The target is a four helix bundle protein.

Target sequence: MIVCLNLIFTAMNFRFESLDIWKESIDLTNILFDIADLAEEKKKYKFAEQLNGAALSISNNIAEGSGSYSNKDFANFLNISRRSIFECANILHVYEKRRIITEDQRLNLNDKLLELSKKIHFFRKSLIN

Starting minibinder sequence: DEKEKKAKKLIKKLEILEEKKKEKNEELRNVSKDNGDEKDELYEQIGQIEMIQLQTAQALESV

Predicted starting complex, target first:
Amino acid sequence: MIVCLNLIFTAMNFRFESLDIWKESIDLTNILFDIADLAEEKKKYKFAEQLNGAALSISNNIAEGSGSYSNKDFANFLNISRRSIFECANILHVYEKRRIITEDQRLNLNDKLLELSKKIHFFRKSLIN
Amino acid sequence: DEKEKKAKKLIKKLEILEEKKKEKNEELRNVSKDNGDEKDELYEQIGQIEMIQLQTAQALESV
Repeated sequence: MIVCLNLIFTAMNFRFESLDIWKESIDLTNILFDIADLAEEKKKYKFAEQLNGAALSISNNIAEGSGSYSNKDFANFLNISRRSIFECANILHVYEKRRIITEDQRLNLNDKLLELSKKIHFFRKSLIN
Repeated sequence: DEKEKKAKKLIKKLEILEEKKKEKNEELRNVSKDNGDEKDELYEQIGQIEMIQLQTAQALESV
């Protein structure tokens, strides 16, 4: 049963879907979308739009990069994904200053962003070595 | 056939790599937050496993 599921998953899915960095980026993007909704509830639509864009860019660049013909090109996409993580971290500081989120919420999200950033960094390192 | 045999080998390799990755992720969850060097070593090992998974998946696509 598990072997059959893995066979179907691998044969029918895109190569990026097995990567933990991609799976975790999708979960984190979804969490960040929930956070952007808090800004939208306060009618701060520009703040919501900016966070949604940066958050989606994390997973988009992992997925797009996995389609690259070379590891060097994939590594470049992974660098963009990491930079989008940094952009999210900066936006969350602004959300806290504007009282859209609490300090505890920001610190929790910061830990998740840092961990994903490190996983992307080391995966990228493996591609180019 | 020969294509089927090659695909089964690659899928088995992916299964083994997934189990190794699960073990490394469990180790990572048990590392103290303050032990950055041990965490970085595990991150590197997981990244290497995922690189091999990607290569194996690419080979499977060519079967």

All structures and binding outcomes described here are computed, not measured.

The first round applies E50S+E61Q to helix 2 of the starting design, our initial template. Binder Glu50 lies against target Leu19, Asp20 and Phe123 and hydrogen bonds to the Asp20 backbone, while Glu61 forms a salt bridge with target Arg15. Predicted binding is reduced. Ser50 reaches only Phe123, Gln61 leaves Arg15, and two hydrogen bonds from binder helix 1 disappear. Either mutation could be responsible, and neither is kept.

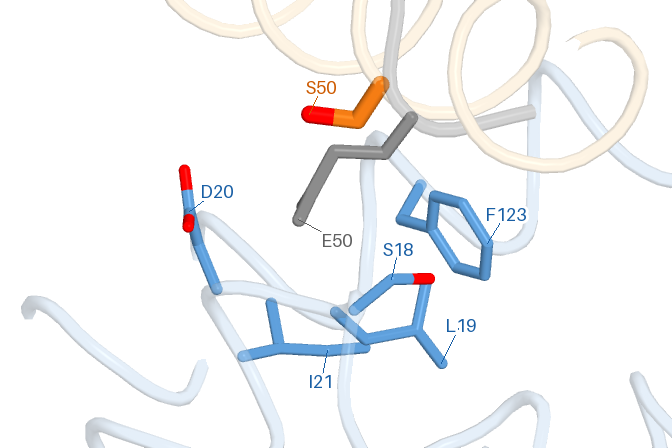
E50S near target Leu19, Asp20 and Phe123, with the old side chain gray, the new one orange and target residues blue. Dashes in these pictures mark polar contacts in a single prediction; some don't hold up in repeat predictions, and the text doesn't count them.

Next, E44P replaces a helix 2 glutamate that rests on target Phe122 and pairs with Lys125. The variant comes out behind in the prediction. Proline still meets Phe122 but cannot form the salt bridge, and it may also strain the helix.

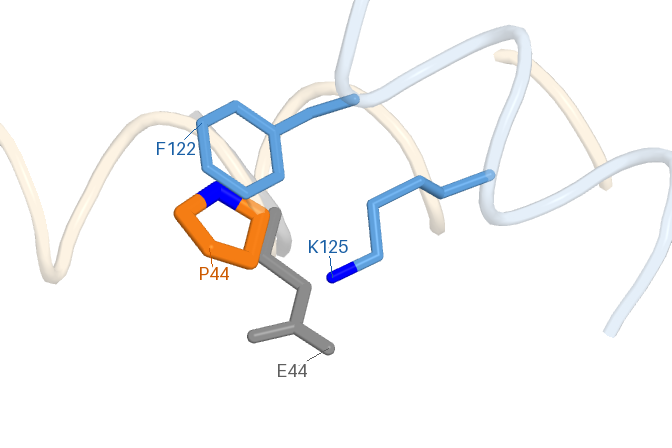
E44P beside target Phe122 and Lys125.

Y43E changes the neighboring tyrosine, which lies against target Glu115, Lys118, Lys119 and Phe122. This is predicted to weaken binding greatly. Glutamate keeps all these partners except Glu115, but the nearby positive charges apparently cannot compensate for the loss of a broad aromatic surface.

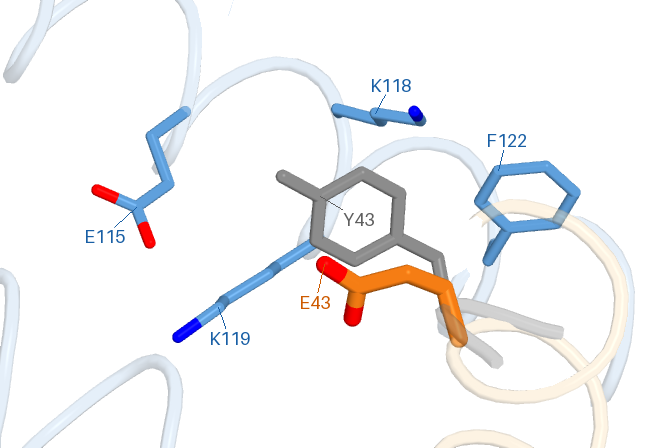
Y43E among target Glu115, Lys118, Lys119 and Phe122.

Farther along helix 2, Q58K alters a glutamine that leans on target Arg15. Predicted binding is improved, and this design becomes the template. Lys58 stays against Arg15 despite their like charges, and binder Ala57 now touches that arginine too. Better packing may outweigh the repulsion, though the contacts offer no firm explanation.

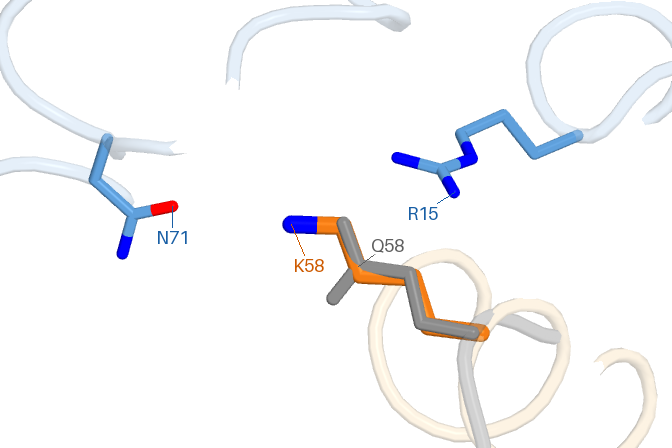
Q58K with target Arg15 and Asn71.

E61Q, now alone, neutralizes the glutamate that contacts target Arg15 and forms a salt bridge with it. The mutation is expected to hurt. Gln61 offers only a hydrogen bond, and binder Ala57 loses touch with Arg15, suggesting that the charge pair steadies this end of the helix.

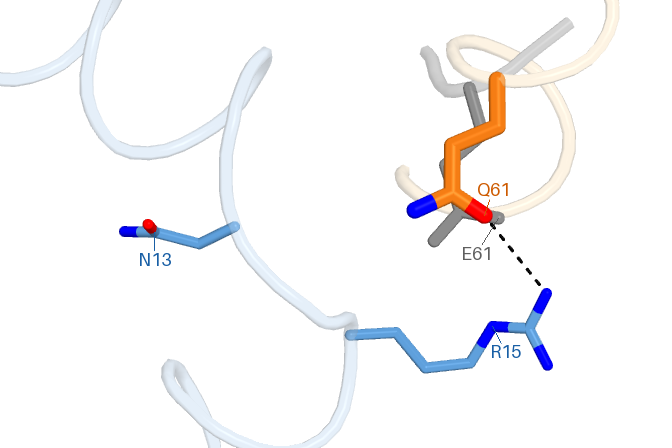
E61Q near target Asn13 and Arg15.

Y43E returns on the Lys58 template, again removing the ring from target Glu115, Lys118, Lys119 and Phe122. It comes out behind in the prediction. The Glu115 contact is lost as before, and a new one between binder Leu14 and target Phe9 seems insufficient to replace the ring.

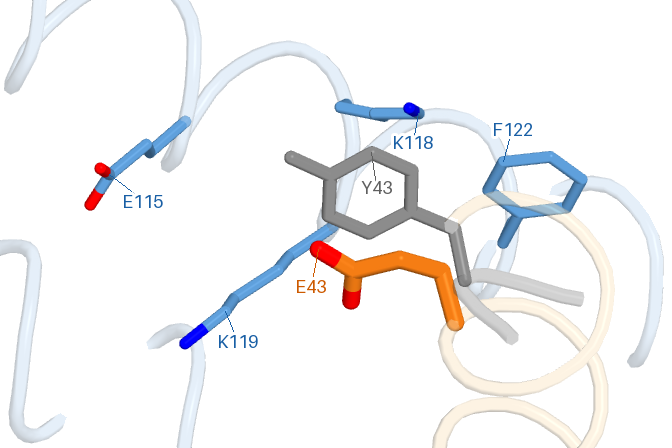
Y43E facing target Glu115, Lys118, Lys119 and Phe122.

I11V+Q48G involves both helices. Binder Ile11, in helix 1, touches target Asn6 and Leu7, while binder Gln48 only grazes target Ser126. Predicted binding is essentially unchanged, so the template stays. Val11 meets target Phe9 instead, and Gly48 makes a backbone hydrogen bond to Ser126. The original side chains may matter little, or gains and losses may cancel.

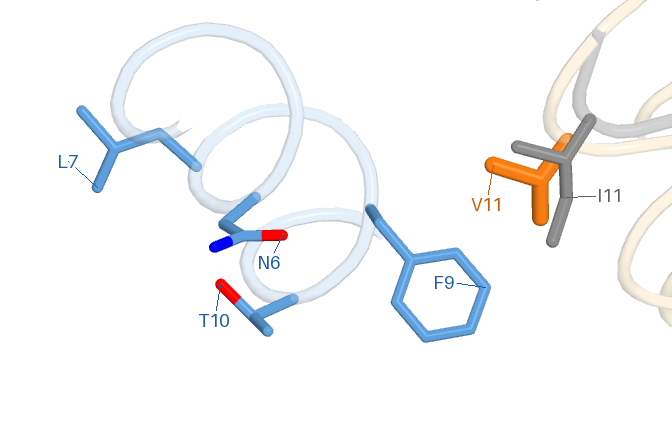
I11V near target Asn6, Leu7, Phe9 and Thr10.

The next round combines E44Y+E50M+M51F. In the template, Glu44 pairs with target Lys125, Glu50 bonds to the target Asp20 backbone, and Met51 sits against target Ser126 and Leu127. The combination is predicted to weaken binding. Phe51 keeps the same partners and Met50 adds target Ile21, but the salt bridge and hydrogen bond are gone, which plausibly costs more than the added packing returns.

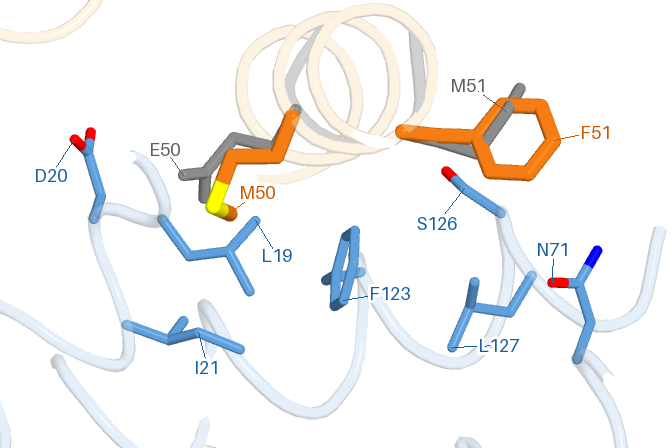
E50M and M51F with target Leu19, Asp20, Ile21, Phe123, Ser126 and Leu127.

D40E+Y43F+K58G alters the aspartate paired with target Lys118, the tyrosine against target Phe122 and its neighbors, and the lysine on target Arg15. Predicted binding is sharply reduced. Phe43 retains the tyrosine's contacts, so suspicion falls on the other two: Glu40 loses the salt bridge, and Gly58 abandons Arg15 and may loosen the helix.

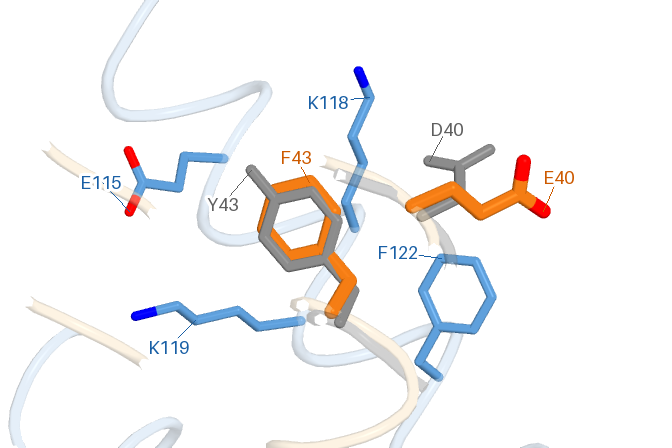
Y43F and D40E beside target Glu115, Lys118, Lys119 and Phe122.

In E50W+E61D, the glutamate bonded to the target Asp20 backbone becomes tryptophan, and the one paired with target Arg15 is shortened. The design comes out far behind in the prediction. It cannot be placed reliably on the target, so no contacts explain the result, although crowding by the large indole is possible.

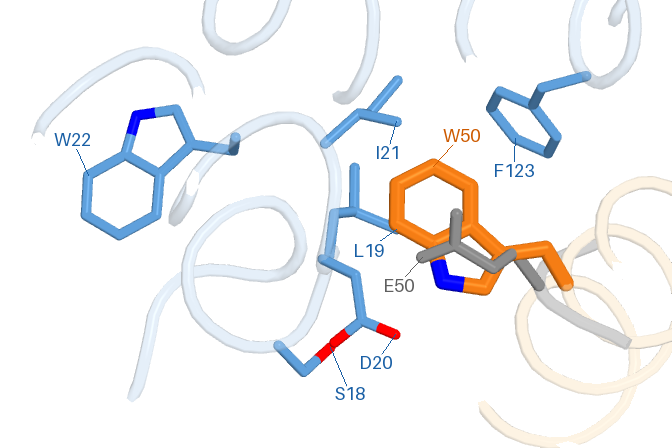
E50W near target Leu19, Asp20, Ile21, Trp22 and Phe123.

K8Q+E50I changes a helix 1 lysine with no lasting target contact, along with the glutamate against target Leu19, Asp20 and Phe123. The pair is expected to hurt badly. Again the binder's placement is uncertain. Isoleucine branches close to the backbone and may fit this site poorly, but that is conjecture.

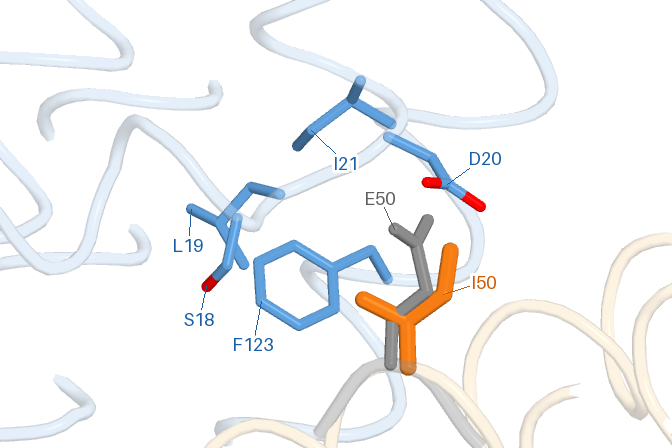
E50I with target Leu19, Asp20, Ile21 and Phe123.

E44D+E50G+E61Q replaces three glutamates that engage target Lys125, the Asp20 backbone and Arg15, respectively. Predicted binding is greatly reduced. Asp44 keeps only target Phe122, Gly50 scarcely reaches target Leu19 and Phe123, and Gln61 trades its salt bridge for a hydrogen bond. Losses along the length of the helix probably add up.

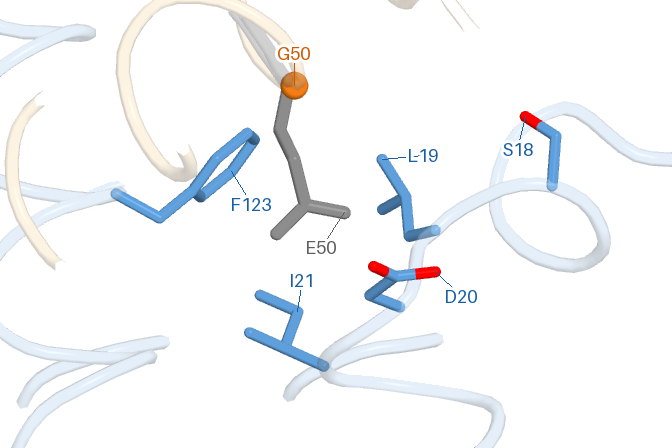
E50G opposite target Leu19, Asp20, Ile21 and Phe123.

E44D+M51V shortens the glutamate on target Phe122 and Lys125 and the methionine on target Ser126 and Leu127. This design comes out ahead in the prediction, and both mutations enter the template. Asp44 loses the salt bridge, whereas Val51 keeps its partners and adds target Phe123. The compact valine may fit more snugly, but its effect is not isolated.

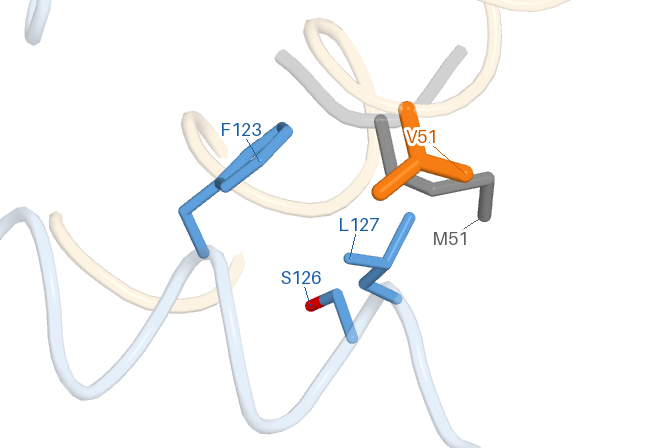
M51V against target Phe123, Ser126 and Leu127.

With E50M+L54F+A57R, three binder sites change: Glu50, bonded to the target Asp20 backbone yet close to its negative charge; Leu54, on target Arg15 and Phe74; and Ala57, also on Arg15. Together they are predicted to strengthen binding, and all are carried forward.

The binder shifts. Met50 lies against target Asp20, Ile21 and Phe123, Phe54 adds target Leu19 and Ser66, and Arg57 hydrogen bonds to the backbone of target Thr10 and Asn13. Binder Asp44 now pairs with target Lys125, while helix 1 gives up hydrogen bonds to target Ser18 and Asp20. Since Met50 also appeared in a rejected combination, its value may depend on these new neighbors.

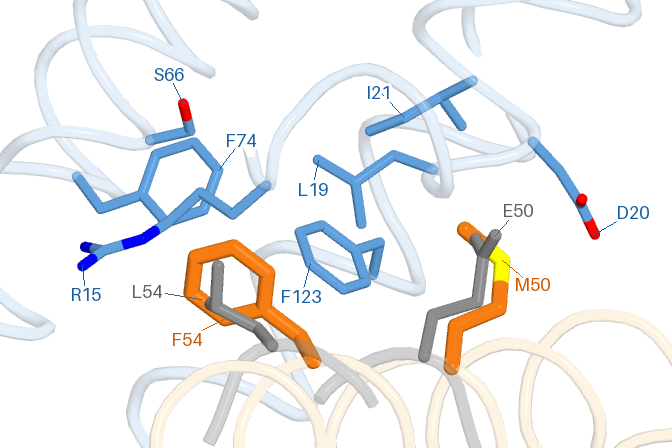
E50M and L54F among target Arg15, Leu19, Asp20, Ile21, Ser66, Phe74 and Phe123.

D44E+E61D lengthens the acid paired with target Lys125 and shortens the one paired with target Arg15. In the prediction, the variant falls behind the template. Glu44 preserves the aspartate's contacts, but Asp61 only brushes Arg15, making that lost salt bridge the likelier cause.

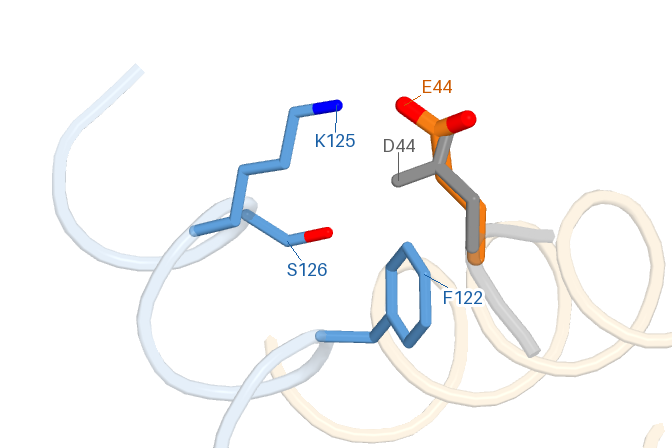
D44E near target Phe122, Lys125 and Ser126.

D40F+R57Q replaces the aspartate paired with target Lys118 and the arginine bonded to the backbone of target Thr10 and Asn13. Predicted binding is reduced. Phe40 still touches target Phe122 and Gln57 still touches target Arg15, but the salt bridge and backbone hydrogen bonds vanish. Either loss could account for the decline.

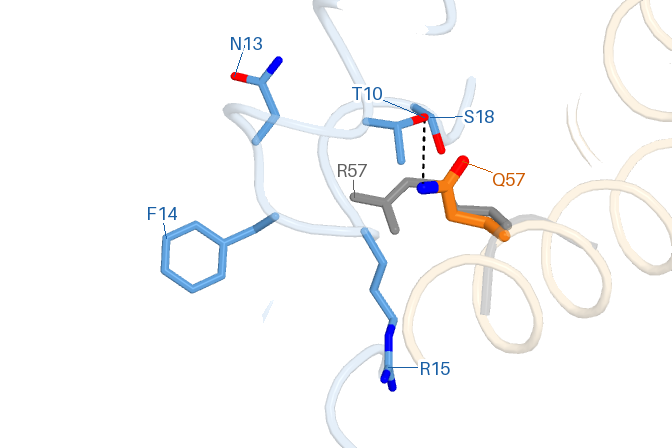
R57Q beside target Thr10, Asn13 and Arg15.

The best design carries E44D+E50M+M51V+L54F+A57R+Q58K and comes out far ahead of the starting design in the prediction, with a confidently modelled interface.

Final sequence: DEKEKKAKKLIKKLEILEEKKKEKNEELRNVSKDNGDEKDELYDQIGQIMVIQFQTRKALESV

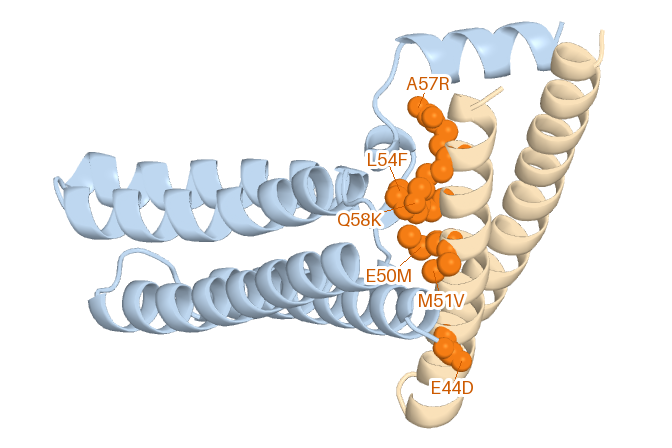
The final complex, with the target pale blue, the binder pale orange and side chains that differ from the start as orange spheres.

Against this target, the predictions favor an interface carried by binder helix 2, with nonpolar side chains in the middle and charged ones toward the ends. They favor an aromatic ring at position 43 against target Lys118, Lys119 and Phe122, and a cluster of Met50, Val51 and Phe54 spanning target Leu19, Ile21, Phe74, Phe123 and Leu127. That cluster is supported only by combined mutations.

Acids at binder positions 40 and 44 suit target Lys118 and Lys125. Around target Arg15, the preference is for long side chains: Arg57 to reach the target backbone, Lys58 for packing and Glu61 for the salt bridge. The predictions argue against glutamate at 43, proline at 44 and a neutral amide at 61. Less certainly, because other mutations came with them, they also disfavor a shorter acid at 61, glycine at 58, replacing Asp40, and tiny, beta-branched or very bulky side chains at 50.